# An antibody Fv against a Collinsella DUF961 protein

The binder covered an exposed loop of a DUF961 domain-containing protein from Collinsella, along with neighbouring strands and the C-terminal tail. This surface mixes hydrophobic side chains, open backbone and charged residues. Every structure and outcome here was computed, and no binding was measured.

Target: MAYKLDLNGHRFFLAGNSIAYEYDRATNQRTDKIEGVRFDVVDLQNGYEHLNVLVAGAPTLLFDPDNDEIPTGTEVVFTNLNARPYVGRNGRIAVTASADACRLANQQRGKE

Starting Fv: VH: QVQLQQSGPGLVKPSGTLSLTCAVSGASITSGRYLSWVRQSPGRGLEWIGGILVGISTFYSPSLKSRVTMSVDQPKNQFSLHLTSVTAADTAVYYCARIIQESAYWGQGTLVTVSS VL: DIQLTQSPSSLSVSVGDRVTITCRASQAISSALAWYQQKPGKAPKLLLYAASILQSGVPSRFSGSGSGTDFTLTISSLQPEDFATYYCQHYNSYWFFGGGTKVEIK

A model of the two together, with the target as the first chain:
Amino acid sequence: MAYKLDLNGHRFFLAGNSIAYEYDRATNQRTDKIEGVRFDVVDLQNGYEHLNVLVAGAPTLLFDPDNDEIPTGTEVVFTNLNARPYVGRNGRIAVTASADACRLANQQRGKE
Amino acid sequence: QVQLQQSGPGLVKPSGTLSLTCAVSGASITSGRYLSWVRQSPGRGLEWIGGILVGISTFYSPSLKSRVTMSVDQPKNQFSLHLTSVTAADTAVYYCARIIQESAYWGQGTLVTVSS
Amino acid sequence: DIQLTQSPSSLSVSVGDRVTITCRASQAISSALAWYQQKPGKAPKLLLYAASILQSGVPSRFSGSGSGTDFTLTISSLQPEDFATYYCQHYNSYWFFGGGTKVEIK
């Protein structure tokens, strides 16, 4: 049986977004291929804890991490957010999270 | 509404340069957006040419990399394709595309014929 | 360097038939896989992304499944407007298209 965190109804503020690069297993090196975008969000219903959410696929940043400042209170919405706890190698609980999409909360789906 | 409008010559001489422009309306081309060119011919189906992650990186199909250049003009809200040393094998319908994570927007297509 | 192989390359079917199209990757890929419908003279239209997520406005008779190397598009009951060519696509910073599957009237 697999467990999932129930984040239904949770609200998220964007703290950052960054490119997730693909790693080549043969060389153990980062490639120039981009596997997706990682969104660092603050969970407003979980003590303002951070969640790092991977959205795989064509990389679209909401903000340029080098040149933009993210306004305070920038809310985002995920499509099919999936977060799962696991026990890390050090014995501590960690979370792995993914989603199919991420957009600004004030945007309609499929628009910018 | 987001719309992509293509422009550029439909006839190019062999060994010349194919040049196309895609104008975006209804949304801004800002850093972190992914823009792409795709072409289609009866013999090859859909073929990706390359993509631009605006302000970050440009990616080219390995088979076309030596002949292709793409660019973005953010003030004009346009992006462009240049393909050099064309032959008849480059005859195709060319599409620009703008992909966001939940949607795809495509230009209307431009038939480019390489002929004397 | 990923190749996507669609099968079959064409289908002759009747309205109401269940249609299944397969896309196989030459190596395991992420779930960043899309399906497009294309009619003659038109740009491709996105049907599904992330292997199984229906694009807004796409009828529920379309569904997608799969992971790793094997992906499937299903049309549960073919309608007259569904005669078209279908393409799978793996998308990251590089894009890979399948060869297409033409769905024709029997």

Numbering is sequential along each chain, and binder residues always carry VH or VL. Each variant was made from, and compared with, the best design so far, called the working design.

## The central loop and its acidic flank

The first variant combined VH S31R in CDR-H1 with VH I100F in CDR-H3. The serine had hydrogen-bonded to target D64, and the isoleucine had rested against target E112. The pair was predicted to improve binding, and this variant became the working design. VH R31 formed salt bridges with target D64 and D66, while VH F100 reached target L62 as well as E112. Charge pairing and a larger hydrophobic surface could each have contributed.

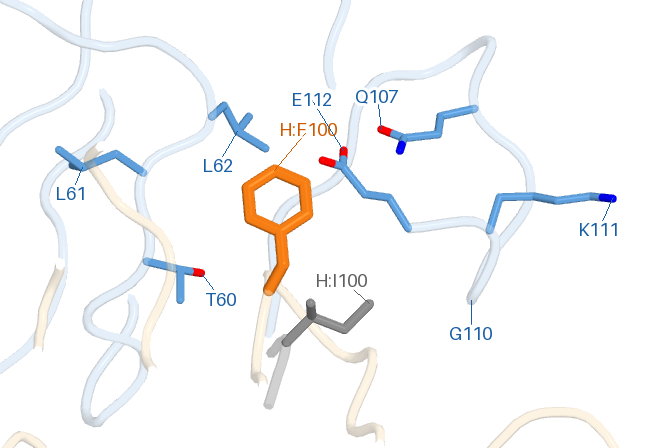
VH I100F near target L62 and E112, with the old side chain gray, the new one orange and target residues blue. The close-ups each come from a single predicted structure, whose polar contacts are dashed; a bond that most other predictions lack is treated as absent in the text.

Next came VH R31S and VH R33G, replacing the arginines paired with target D64/D66 and E112, respectively. Predicted affinity fell sharply, and no reliable bound arrangement emerged. Since the starting design had managed with VH S31, suspicion fell mainly on losing VH R33.

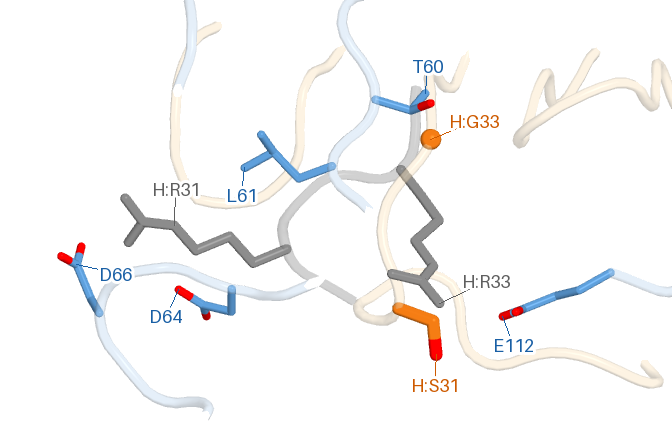
VH R31S and R33G overlaid on the earlier pose, near target D64, D66 and E112.

VH Y34N and VH L53F changed two residues lying against target P59, with the CDR-H2 leucine also touching target I19. At a quick pass, the prediction looked much worse, with no dependable placement of the Fv. Losing one ring or crowding in another may have spoiled the fit around the proline.

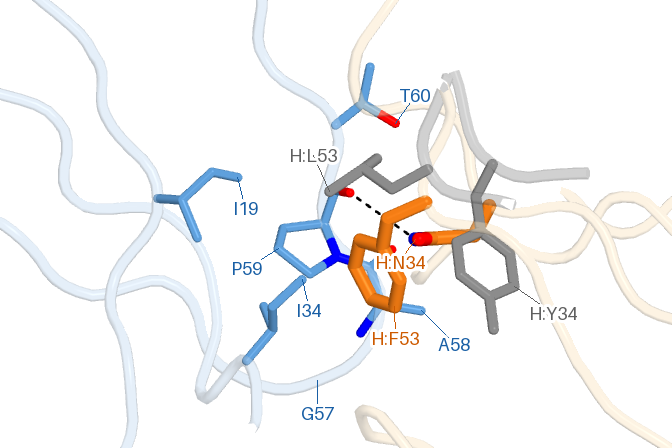
VH Y34N and L53F near target I19 and P59.

VH F59H replaced a ring contacting target I34, and the accompanying VH E102D shortened a side chain that grazed target A101. Following these mutations, the Fv was expected to bind about as strongly as before, and neither was kept. VH H59 leaned on target D32, while VH D102 gained a salt bridge to target R109 and a hydrogen bond to the G110 backbone. Those polar gains may have been offset by the lost hydrophobic contact.

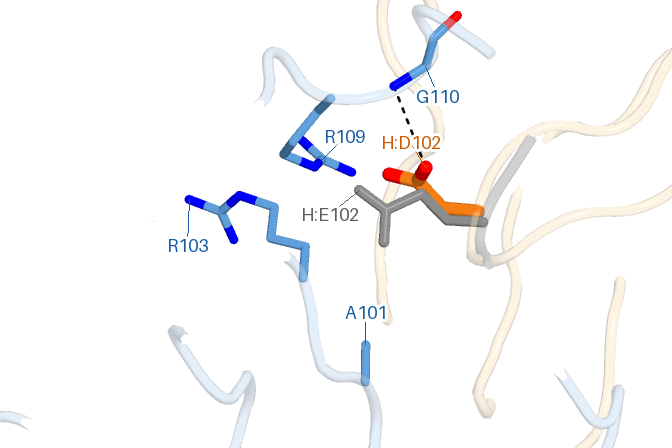
VH E102D near target A101, R109 and G110.

## The tail and the loop backbone

VH S103A was paired with VL Y94G. The serine had brushed target G110 and E112, and the CDR-L3 tyrosine had hydrogen-bonded to target D32. Together they were predicted to impair binding severely, leaving the docking uncertain. Removing the tyrosine's bond and loosening its loop was a plausible cause, though the alanine could not be cleared.

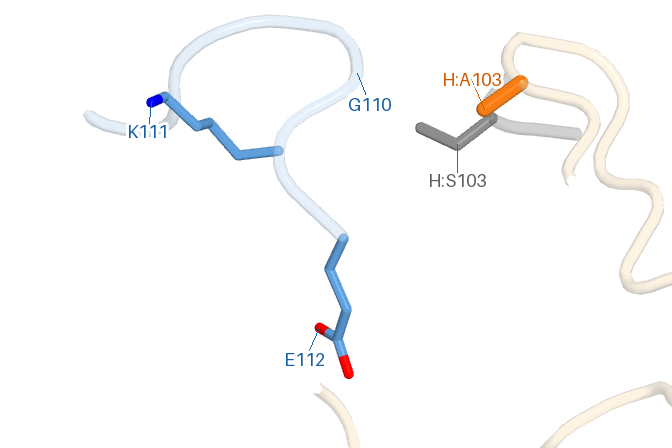
VH S103A overlaid on the earlier pose, beside target G110, K111 and E112.

VH R33S and VH F100H altered both the salt bridge to target E112 and the ring lying against target L62 and E112. Computed affinity dropped steeply relative to the working design, and no trustworthy complex formed. Losing positive charge while making the ring more polar may have undermined this junction between loop and tail.

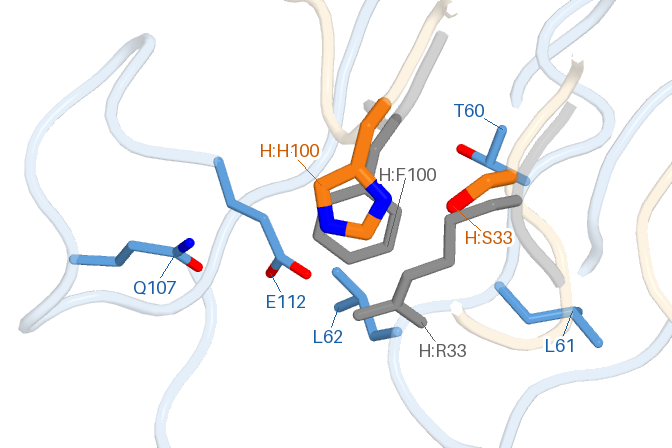
VH R33S and F100H overlaid on the earlier pose, near target L62 and E112.

VH Y34F removed only the hydroxyl from the ring beside target P59. It seemed to hurt modelled binding badly, and the Fv found no convincing position. The hydroxyl apparently mattered, perhaps for shaping the binder's loops, but the contacts did not show why.

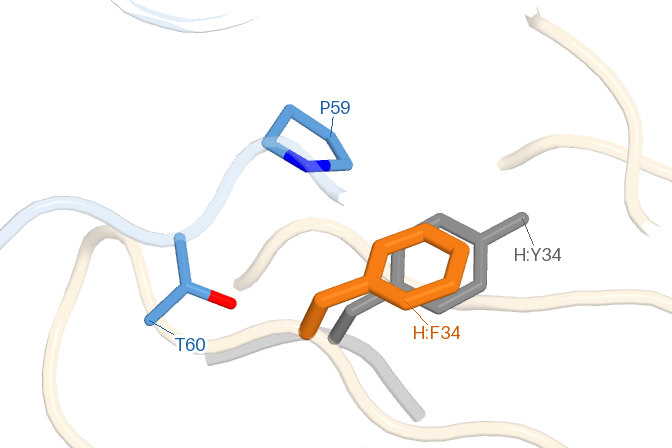
VH Y34F beside target P59 and T60.

VH G32E came with VH R98Y. The glycine had shared a backbone hydrogen bond with target L61, and the arginine a salt bridge with target E112. The variant was predicted to bind about as well as the working design and was not adopted. VH E32 touched target L61 but sat near the like charges of target D64 and D68. VH Y98 made no lasting contact, and VH R33 also lost its bridge to target E112. A new hydrogen bond from VL S31 to target D100 may have compensated in part.

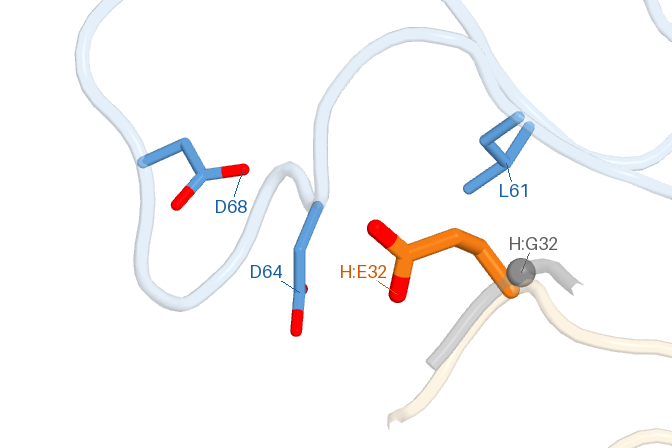
VH G32E near target L61, D64 and D68.

VH R33N, on its own, replaced an arginine paired with target E112. It was expected to weaken binding. The asparagine made no steady contact, VH G32 lost its backbone bond to target L61, and VH F100 left target L62. A long, positive side chain here seemed to support its neighbours' contacts.

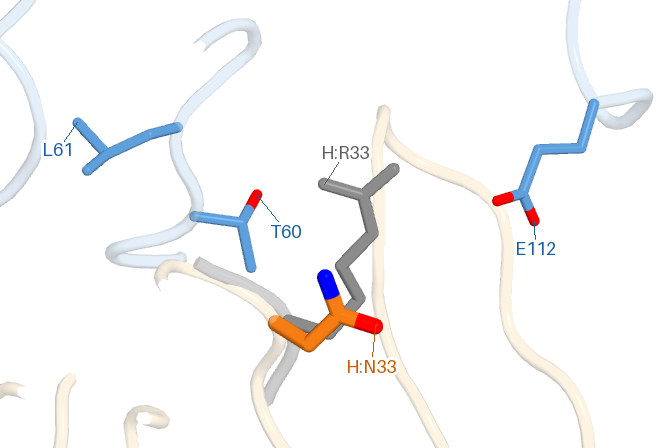
VH R33N near target T60, L61 and E112.

VH Y34N returned with VH E102Q, changing the ring against target P59 and the glutamate skimming target A101. Modelled affinity decreased greatly, with no credible binding mode. The tyrosine was the likelier cause, since every variant replacing it had fared badly.

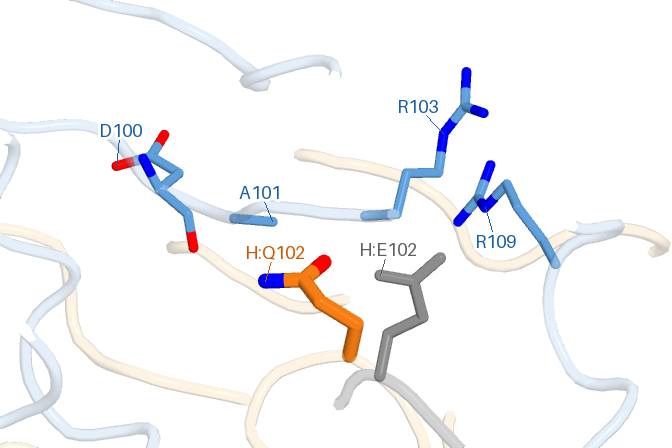
VH E102Q overlaid on the earlier pose, near target A101, R103 and R109.

VH R33K and VH I99L changed the arginine bridging to target E112 and an isoleucine in light contact with target T60. This pair seemed to help predicted binding and was carried forward. VH K33 gave up the salt bridge and hydrogen-bonded to the backbone of target L61, while the backbone of VH L99 bonded to target T60. Lysine kept the charge, and leucine's different branching may have eased the approach to the loop, but their effects could not be separated.

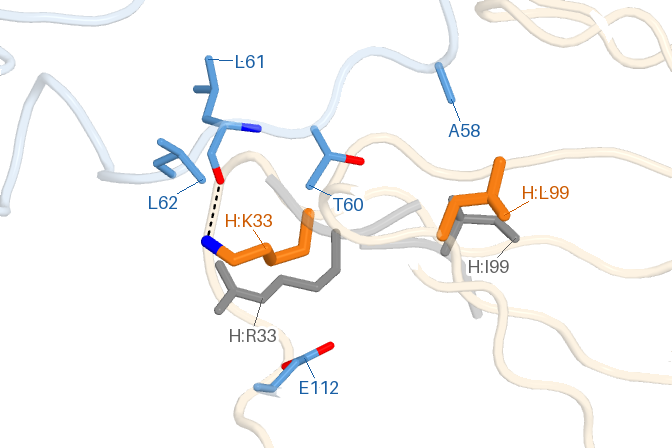
VH R33K and I99L near target T60, L61 and E112.

## The VL edge and CDR-H3

In CDR-L1, VL S30Y and VL A32L enlarged residues that just reached target A56 and, for the alanine, G57. Afterwards the Fv was expected to bind more weakly. VL L32 pressed against both, but VL Y30 found no stable partner and VL Y91 lost contact with target A58. The extra bulk may have disturbed a close fit.

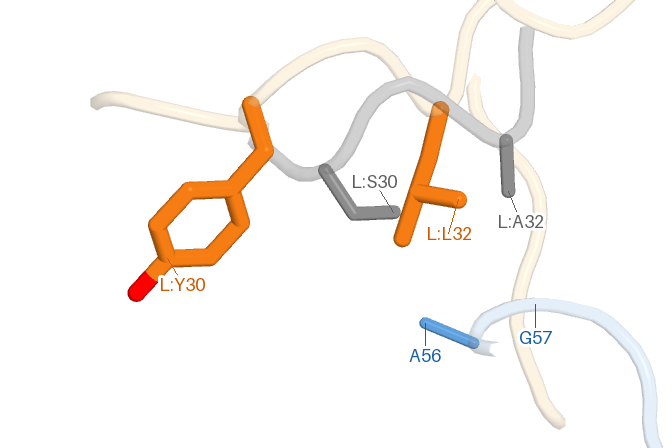
VL S30Y and A32L beside target A56 and G57.

VH S103G removed a side chain resting against target G110. It was predicted to strengthen binding and joined the working design. The glycine made no steady contact itself, but VH F100 now met target G110, VH K33 bonded to the target L62 backbone, and the VH Y34 backbone bonded to target T60. A few other contacts lapsed, including VH L53 with target P59. Extra room or flexibility likely let CDR-H3 settle differently.

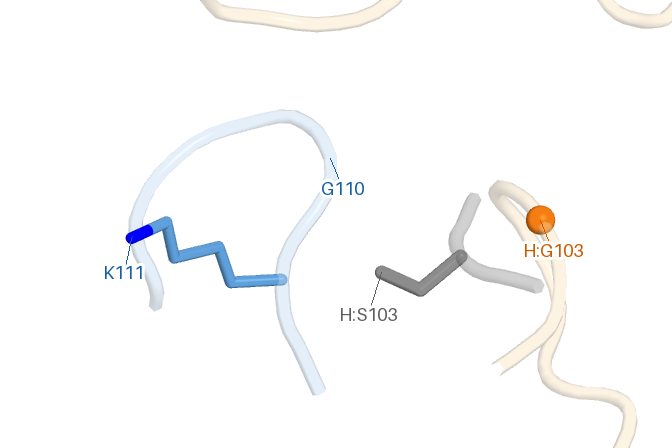
VH S103G beside target G110 and K111.

VL S30M lengthened the serine at the fringe of target A56. Predicted affinity was essentially maintained, and the mutation was left out. Methionine touched target A56 more fully, but so peripheral a contact apparently added little.

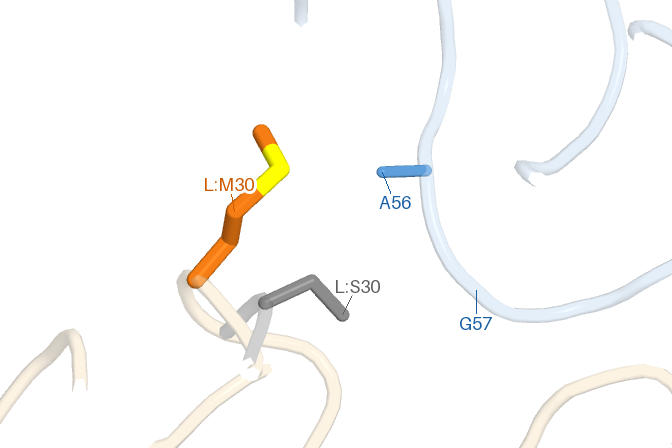
VL S30M beside target A56 and G57.

VH G32I and VL N92W replaced the glycine backbone-bonded to target L61 and the asparagine against target G57. Together they seemed very damaging to modelled binding, and the complex could not be placed with confidence. Either the branched isoleucine or the large tryptophan could have crowded the loop, although the earlier VH G32E variant suggested that glycine was not indispensable.

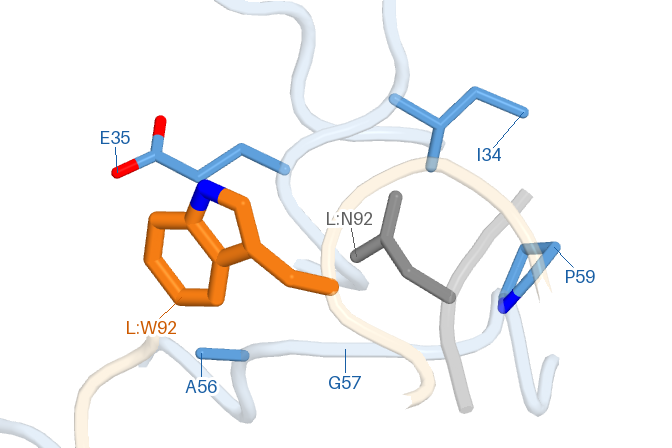
VL N92W near target I34, G57 and P59.

VH F100G removed the ring spanning target G110, K111 and E112. Following this mutation, the Fv was computed to bind more weakly. The glycine only brushed target A58 and T60, and VH E102 lost contact with target G110. The ring had likely helped hold the tail against CDR-H3.

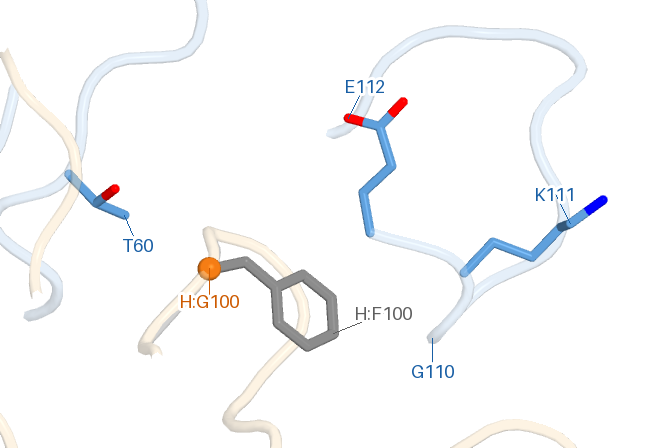
VH F100G near target T60, G110, K111 and E112.

## The whole interface

The best design carried VH S31R, R33K, I99L, I100F and S103G, with VL unchanged. It was predicted to bind far better than the start, with a confidently modelled interface.

Final Fv: VH: QVQLQQSGPGLVKPSGTLSLTCAVSGASITRGKYLSWVRQSPGRGLEWIGGILVGISTFYSPSLKSRVTMSVDQPKNQFSLHLTSVTAADTAVYYCARLFQEGAYWGQGTLVTVSS VL: DIQLTQSPSSLSVSVGDRVTITCRASQAISSALAWYQQKPGKAPKLLLYAASILQSGVPSRFSGSGSGTDFTLTISSLQPEDFATYYCQHYNSYWFFGGGTKVEIK

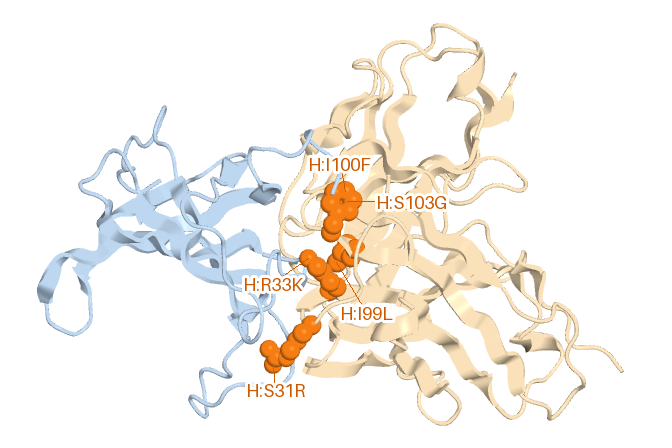
The final complex, with the target pale blue, the binder pale orange and side chains differing from the start as orange spheres.

The predictions favored a binder that follows the backbone of target A58 to L62, hydrogen-bonding through VH G32, K33, Y34, L99 and Q101. The best-supported choices were tyrosine at VH 34 against target P59, a long positive side chain at VH 33, a bulky hydrophobe such as phenylalanine at VH 100 against the tail, and glycine at VH 103. Arginine at VH 31 suited the acidic target D64 and D66, though it was never tested alone. Hydrophobic VH L53 and F59 covered target I19 and I34.

The predictions argued against short neutral residues at VH 33, losing even the hydroxyl at VH 34, and stripping the side chain from VH 100. More tentatively, they disfavored added bulk at VL 32 and VL 92, where the binder already lay close to target G57.